Design of a nanobody against a DUF2750 domain-containing protein

The target is a DUF2750 domain-containing protein from Vibrionaceae: MKTDQSTPVEHFVDVSRQSGTIWGLHCKDGWVICDSAIYEKTDVMPFWSSREAAARHCIDEWSEFSPMAIPLKEFVNEWLVDLSNEAVMLGPDWGSDLCGEEVEPFDLMQRYLNVANFQ

The starting nanobody, numbered sequentially along its chain, is: QVQLQESGGGLVQAGGSLRLSCAASGGYSRPGVMAWFRQAPGKAREFAAGIYRITMRTDYEDSVKGRFTISRDNAKNTMYLQMNSLKPEDTAVYYCAAIETGSGSGIDSIEDYDYWGKGTQVTVSS

In silico complex, binder last:
């Protein structure tokens, strides 16, 4: 059923701005990073707008990972810049099949900055 | 602003090993890229090894591949350079360098580095 034109990335941005927090999956060895389903030789790093959405994926091969919070200010000012420099795409709010929309860090950064009141 | 402090330099015989450390402090938190550059007597400062913060991908100058290993401990905000099978031509001042945030052309581009340590001398005797 489609009556709303909002995109998943728009929803991710809106929710994270309200909470001030982004969630990734982390273990002692680092963060979850996946191969892109869309682009050759490209890494994708998934992030979630809620702890609960991230936690659903801490099973099977990812059972040693746990949700780790990233302050939104740090995410926009440091993470997106670093991911761009490292040529890593973002996977916002991926579901149970662990794939979905892949967004360039620069495009995501612009969405946060275009809202005007980001500090 | 980021402050970088190197340690671990010294005198070692050819074939020996040294481990350099670089602790980063100050600034927002963690540099997005950290690297070692080296400057041999009478030569320009050149890239030796670098490492990204998030992916932990590394890059090495050809002359040190297989002998040097760069790593970083993000919890301690510290980068390391394990130098094995050292040769007299590895003799240089080794500089820790960092890119805090930015759109660098590549990890080996000296122009992109914002912060520098004072350097630590490594001398490899034959």
């Amino acid at each position: 059923m489609k009556t709303d034109q909002s995109t998943p990335v728009e929803h991710f941005v809106d929710v994270s701005r309200q909470s001030g927090t982004i969630w990734g999956l982390h273990c002692k060895d680092g963060w979850v990073i996946c191969d892109s389903a869309i682009y050759e030789k490209t890494d994708v790093m998934p992030f979630w707008s809620s702890r609960e959405a991230a936690a659903r994926h801490c099973i099977d091969e990812w059972s040693e990972f746990s949700p780790m919070a990233i302050p939104l200010k740090e995410f926009v000012n440091e993470w997106l810049v670093d991911l761009s420099n490292e040529a890593v795409m973002l996977g916002p709010d991926w579901g149970s099949d662990l794939c979905g929309e892949e967004v360039e860090p620069f495009d995501l950064m612009q969405r946060y900055l275009n809202v005007a009141n980001f500090q | 602003q980021v402050q970088l402090q190197e340690s671990g330099g010294g005198l070692v015989q050819a074939g020996g090993s040294l481990r350099l450390s670089c602790a980063a402090s100050g600034g927002y938190s963690r540099p997005g890229v950290m690297a070692w550059f080296r400057q041999a007597p009478g030569k320009a400062r050149e890239f030796a090894a670098g490492i990204y913060r998030i992916t932990m991908r590394t890059d090495y100058e050809d002359s040190v591949k297989g002998r040097f290993t760069i790593s970083r401990d993000n919890a301690k905000n510290t980068m390391y350079l394990q130098m094995n099978s050292l040769k007299p031509e590895d003799t240089a001042v080794y500089y820790c360098a960092a890119i805090e945030t930015g759109s660098g052309s590549g990890i080996d581009s000296i122009e992109d580095y914002d912060y520098w340590g004072k350097g630590t001398q490594v001398t490899v005797s034959s």

All structures and binding effects described here are computed, not measured.

1. After R57->K/G106->D/I110->E, the binder is predicted to show a large gain in affinity over the starting design. In CDR2, lysine keeps arginine's salt bridge to target D43 and its hydrogen bond to the E86 backbone. Neither CDR3 position makes steady contact before or after. Binder Y52 and T101 gain hydrogen bonds to target N85 and D82, respectively, but no single change can be credited. This mutant becomes the current lead.

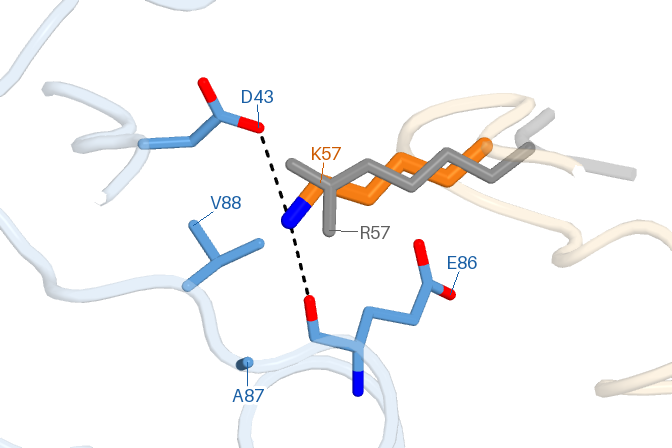
R57->K near target D43 and E86, with the old side chain gray, the new one orange and target residues blue. These views use one predicted model apiece and draw its polar contacts as dashes; the text counts only contacts that most of the models share.

2. Introducing Y52->L/R53->L/G102->V is expected to lower binding sharply, and no reliable pose emerges. In the current lead, Y52 lies against target N85 and E86, while R53 and the G102 backbone engage target D82. Leucine can replace neither tyrosine's hydroxyl nor arginine's charge, which may matter on this acidic helix.

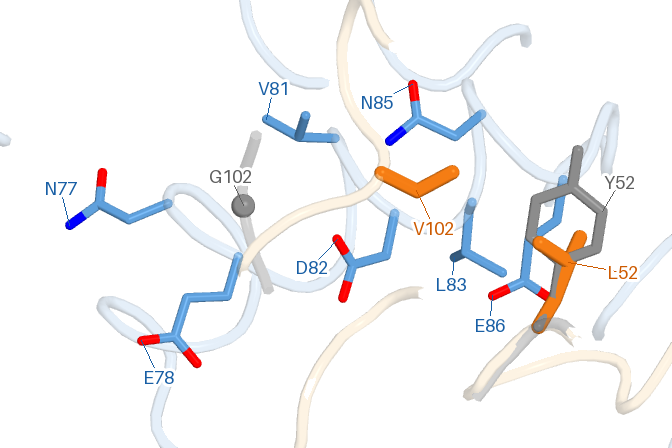
G102->V and Y52->L laid onto the earlier pose, near target D82, N85 and E86.

3. The T55->Q/G102->S/S103->G changes seem, in the model, to hurt badly, leaving the binder's placement uncertain. T55 had rested against target I33 and E86 and hydrogen-bonded to the latter, while the backbones of 102 and 103 bonded to target D82 and N85. The longer glutamine may fit poorly, or the CDR3 loop may change shape.

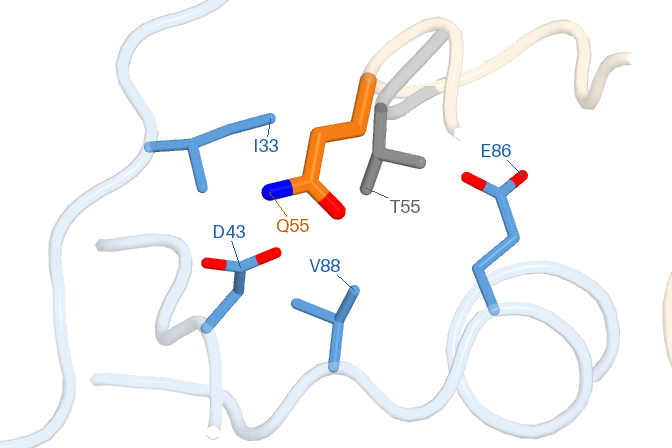
T55->Q laid onto the earlier pose, near target I33 and E86.

4. The R30->A/G32->D/G102->K variant probably binds far less strongly, by prediction, and cannot be placed reliably. Alanine removes the charge that paired CDR1 with target E74 and E78. Aspartate adds a negative charge where glycine grazed target D82 and E86, so repulsion is plausible.

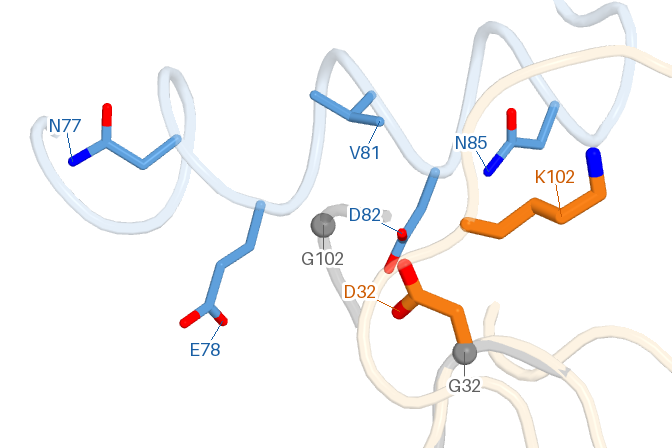
G102->K and G32->D laid onto the earlier pose, near target E78, D82 and N85.

5. Against the target, the Y52->R/I54->L/T101->V form is predicted to perform far worse than the current lead, with no dependable pose. I54 had nestled against target M45, W79 and L83, a hydrophobic patch that leucine's different branching may not suit. Valine lacks the hydroxyl that T101 offers target D82, and arginine replaces the ring beside N85 and E86.

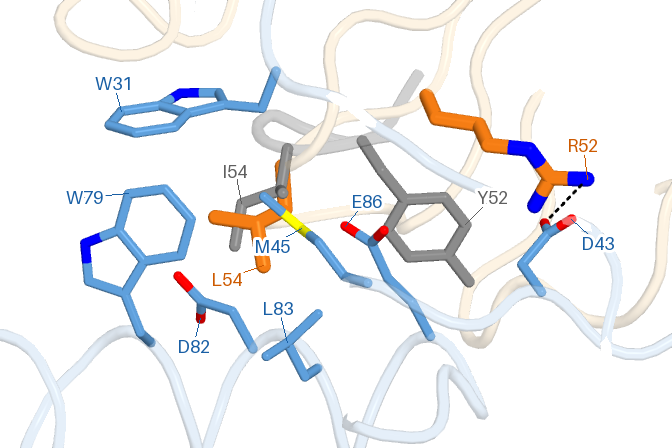
I54->L and Y52->R near target M45, W79, L83 and E86.

6. After K57->R/G102->F/G104->K, the binder is predicted to show a large loss in affinity, and its pose is unresolved. R57 already paired with target D43 in the starting design, so suspicion falls more on the bulky replacements for the CDR3 glycines, which lay beside target V81, D82 and N85.

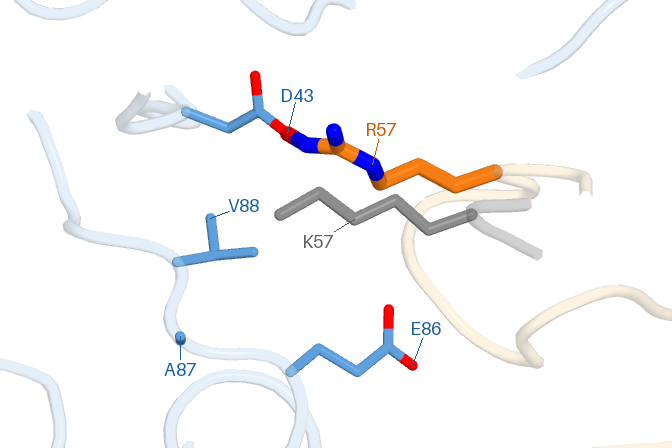
K57->R near target D43 and E86.

7. Introducing G32->P/G102->Y/S103->A is expected to lower binding greatly. Proline loses glycine's faint contact, and the backbone bonds from 102 to target D82 and from 103 to N85 give way to glancing contacts. Binder Y52 also leaves N85. A new salt bridge from binder R30 to D82 apparently cannot compensate.

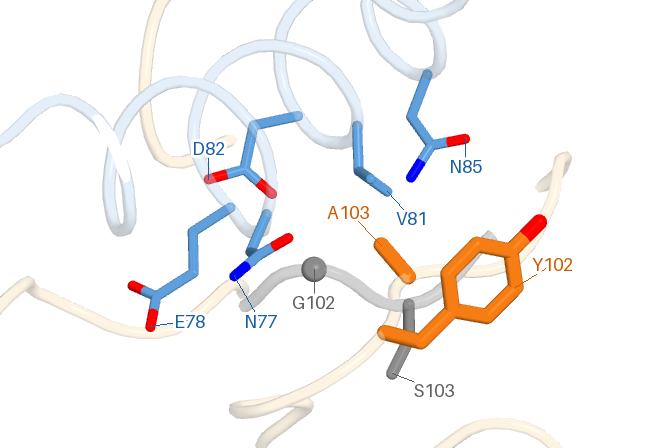
G102->Y and S103->A near target V81, D82 and N85.

8. The Y28->D/T101->S changes seem to help, giving a plain computed gain. Serine retains threonine's contact with target E78 and hydrogen bond to D82, so the methyl group appears dispensable. Position 28 in CDR1 has no steady contact in either form, and the contacts leave the gain unexplained. This mutant becomes the current lead.

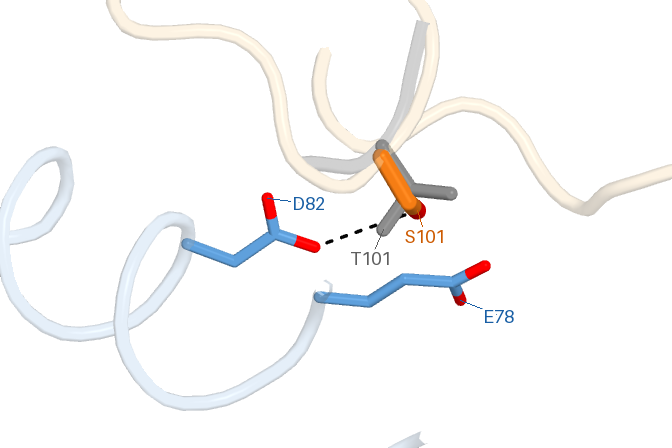
T101->S near target E78 and D82.

9. The T55->W/G104->N/S105->Q variant is predicted to bind much less strongly, and its pose is uncertain. Tryptophan may be too large for threonine's place between target I33 and E86. The CDR3 changes also enlarge residues beside target N85, to which S105 had hydrogen-bonded through backbone and side chain.

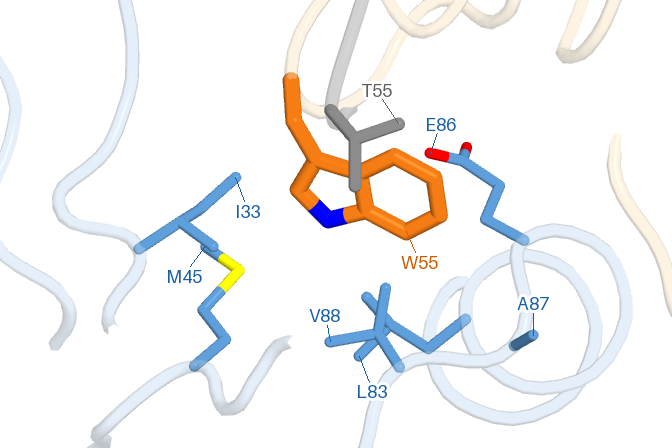
T55->W laid onto the earlier pose, near target I33, M45 and E86.

10. Against the target, the M56->P/G102->P form performs far worse than the current lead in the calculation, finding no reliable pose. M56 only brushed target E86, but proline may distort CDR2. At 102, proline lacks the amide hydrogen needed for a backbone bond to the carboxylate of target D82.

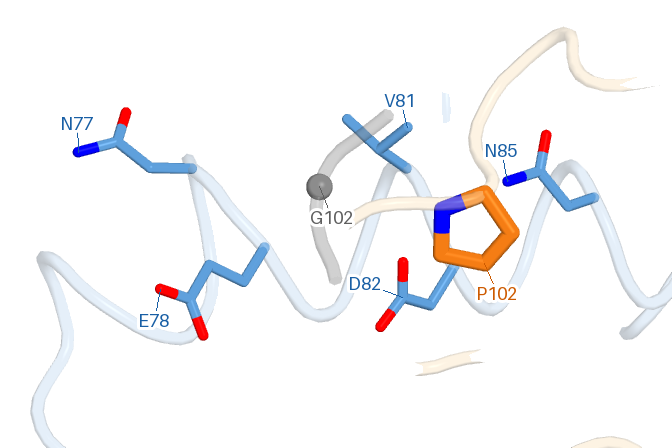
G102->P laid onto the earlier pose, near target E78, V81 and D82.

11. After G102->Y/G104->R, the binder is expected to show a steep loss in affinity, with no credible placement. These glycines had brought CDR3 close to target V81, D82 and N85. Large side chains may obstruct that approach, even when one carries a charge complementary to the target.

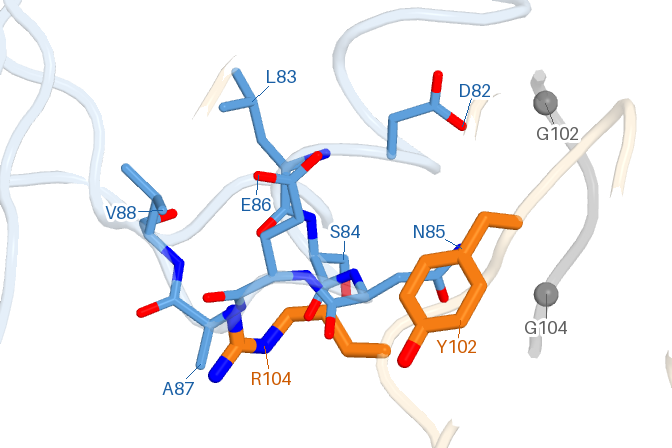
G102->Y and G104->R laid onto the earlier pose, near target D82, N85 and E86.

12. Introducing P31->L/G32->H is predicted to raise binding clearly. Where glycine only grazed target D82 and E86, histidine lies against both and hydrogen-bonds to N85. Binder R30 engages target E74 and E78 more fully, although binder I54, T55 and K57 lose backbone-mediated bonds to E86. The polar ring plausibly fills a gap, but L31, like P31 without steady contact, could help by reshaping CDR1. This mutant becomes the current lead.

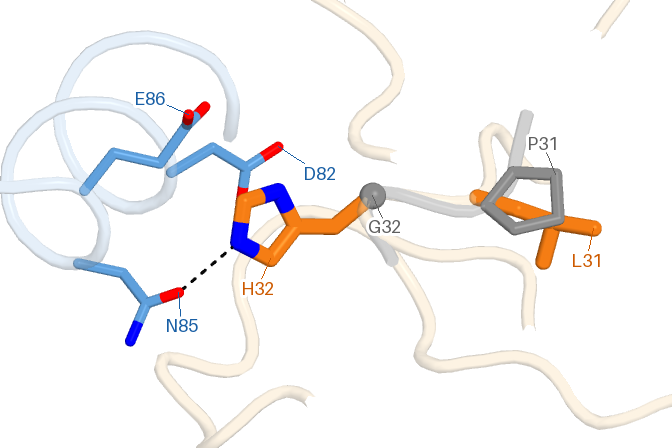
G32->H and P31->L near target D82, N85 and E86.

13. The Y52->K/G102->K changes seem to hurt severely in the model, and the pose shifts. K52 still rests on target E86, but K102 trades glycine's backbone bond to D82 for a slight touch on N85. Binder R30 moves from target E74 to D82, and H32 loses its bond to N85. Extra positive charge alone appears insufficient.

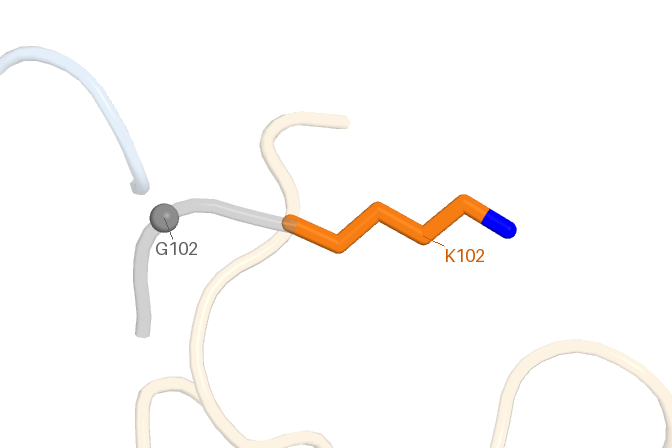
G102->K, with the old binder laid onto the new pose and no target residue close enough to draw.

14. The R30->K/G102->A variant is computed to bind far less strongly. Lysine preserves the salt bridges to target E74 and E78 but not the close fit against E74. Alanine contacts target V81, D82 and N85, and its backbone bond moves from D82 to N85. Binder H32, I54 and S101 each lose some packing, suggesting that even small changes can unsettle the interface.

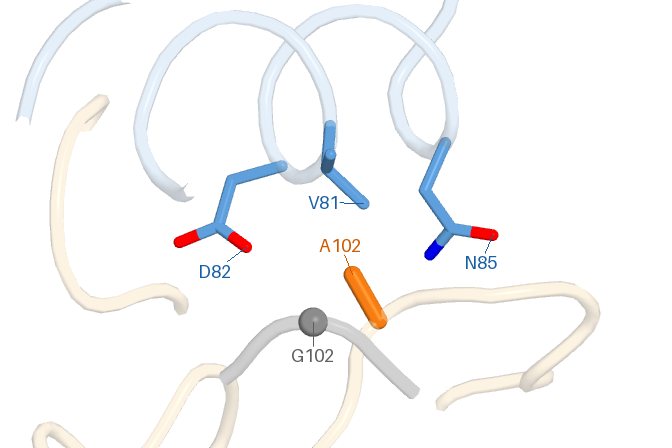
G102->A near target V81, D82 and N85, with the old binder laid onto the new pose.

15. Against the target, the R53->H/S105->T form is predicted to perform much worse than the current lead. Histidine, shorter and mostly neutral, loses arginine's salt bridge to target D82 and makes no steady contact. Threonine loses serine's backbone bond to target N85, and binder H32 also stops bonding there. Either change could be responsible.

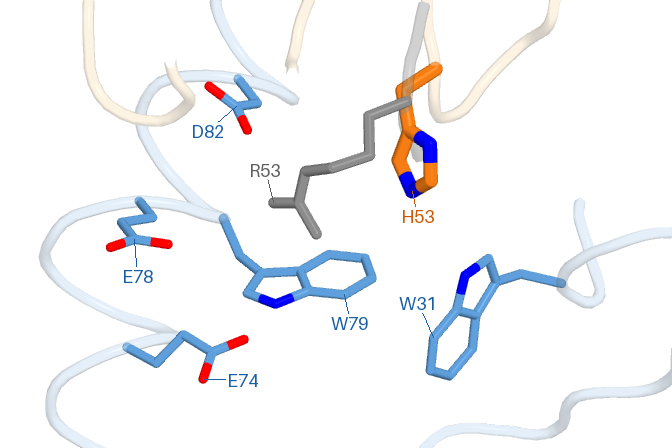
R53->H near target E78, W79 and D82.

16. After R30->L/S101->K, the binder is predicted to show a large loss in affinity relative to the current lead. Leucine still contacts target E74 but cannot form salt bridges. Lysine abandons serine's contacts with target E78 and D82 for the backbone of N77, and binder H32 and S105 lose their bonds to N85. A short hydroxyl side chain seems better matched to 101.

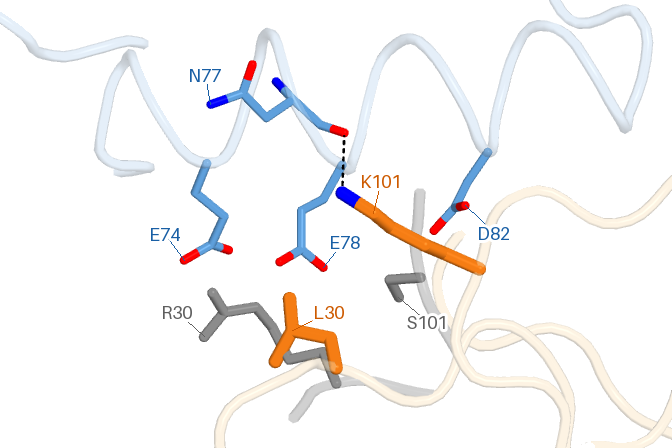
S101->K and R30->L near target E74, N77, E78 and D82.

17. Introducing G104->R/S105->Y is expected to lower binding substantially. Arginine loses glycine's light contact with target V81 and N85, while tyrosine lies against N85 without serine's backbone bond. Binder H32 switches its hydrogen bond from N85 to E86, and S101 leaves target E78. The added bulk may displace CDR3.

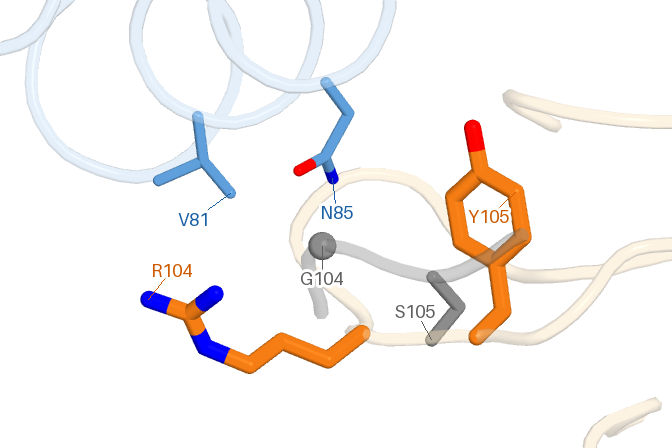
S105->Y and G104->R near target V81 and N85.

The best design is mutant 12, which carries Y28->D/P31->L/G32->H/R57->K/T101->S/G106->D/I110->E. It has a confidently modelled interface and is predicted to bind far better than the starting design. Its sequence is: QVQLQESGGGLVQAGGSLRLSCAASGGDSRLHVMAWFRQAPGKAREFAAGIYRITMKTDYEDSVKGRFTISRDNAKNTMYLQMNSLKPEDTAVYYCAAIESGSGSDIDSEEDYDYWGKGTQVTVSS

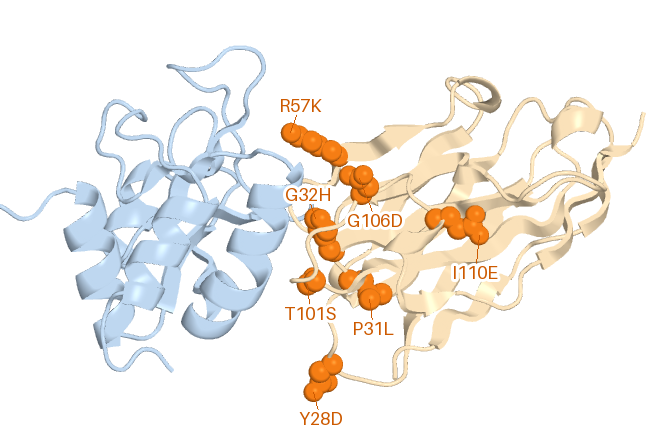
The final complex, with the target pale blue, the binder pale orange and side chains that differ from the start as orange spheres.

The predictions favor a binder that meets the target's acidic residues with well-placed positive charges: R30 for E74 and E78, R53 for D82, and K57 for D43. Binder I54 supplies a branched hydrophobic side chain for target M45, W79 and L83. Around target E86, the favored residues are a polar ring at 32, tyrosine at 52 and a compact threonine at 55, which also contacts target I33. In CDR3, small residues are favored, with the S101 hydroxyl and G102 backbone bonding to target D82 and the S105 backbone to N85.

The predictions argue against removing those charges, enlarging 55, 104 or 105, and above all replacing G102, since every mutant that does so fares far worse. Because changes always come in groups, these preferences remain inferences, and the retained residues at 28, 31, 106 and 110 have no steady contact to establish their roles.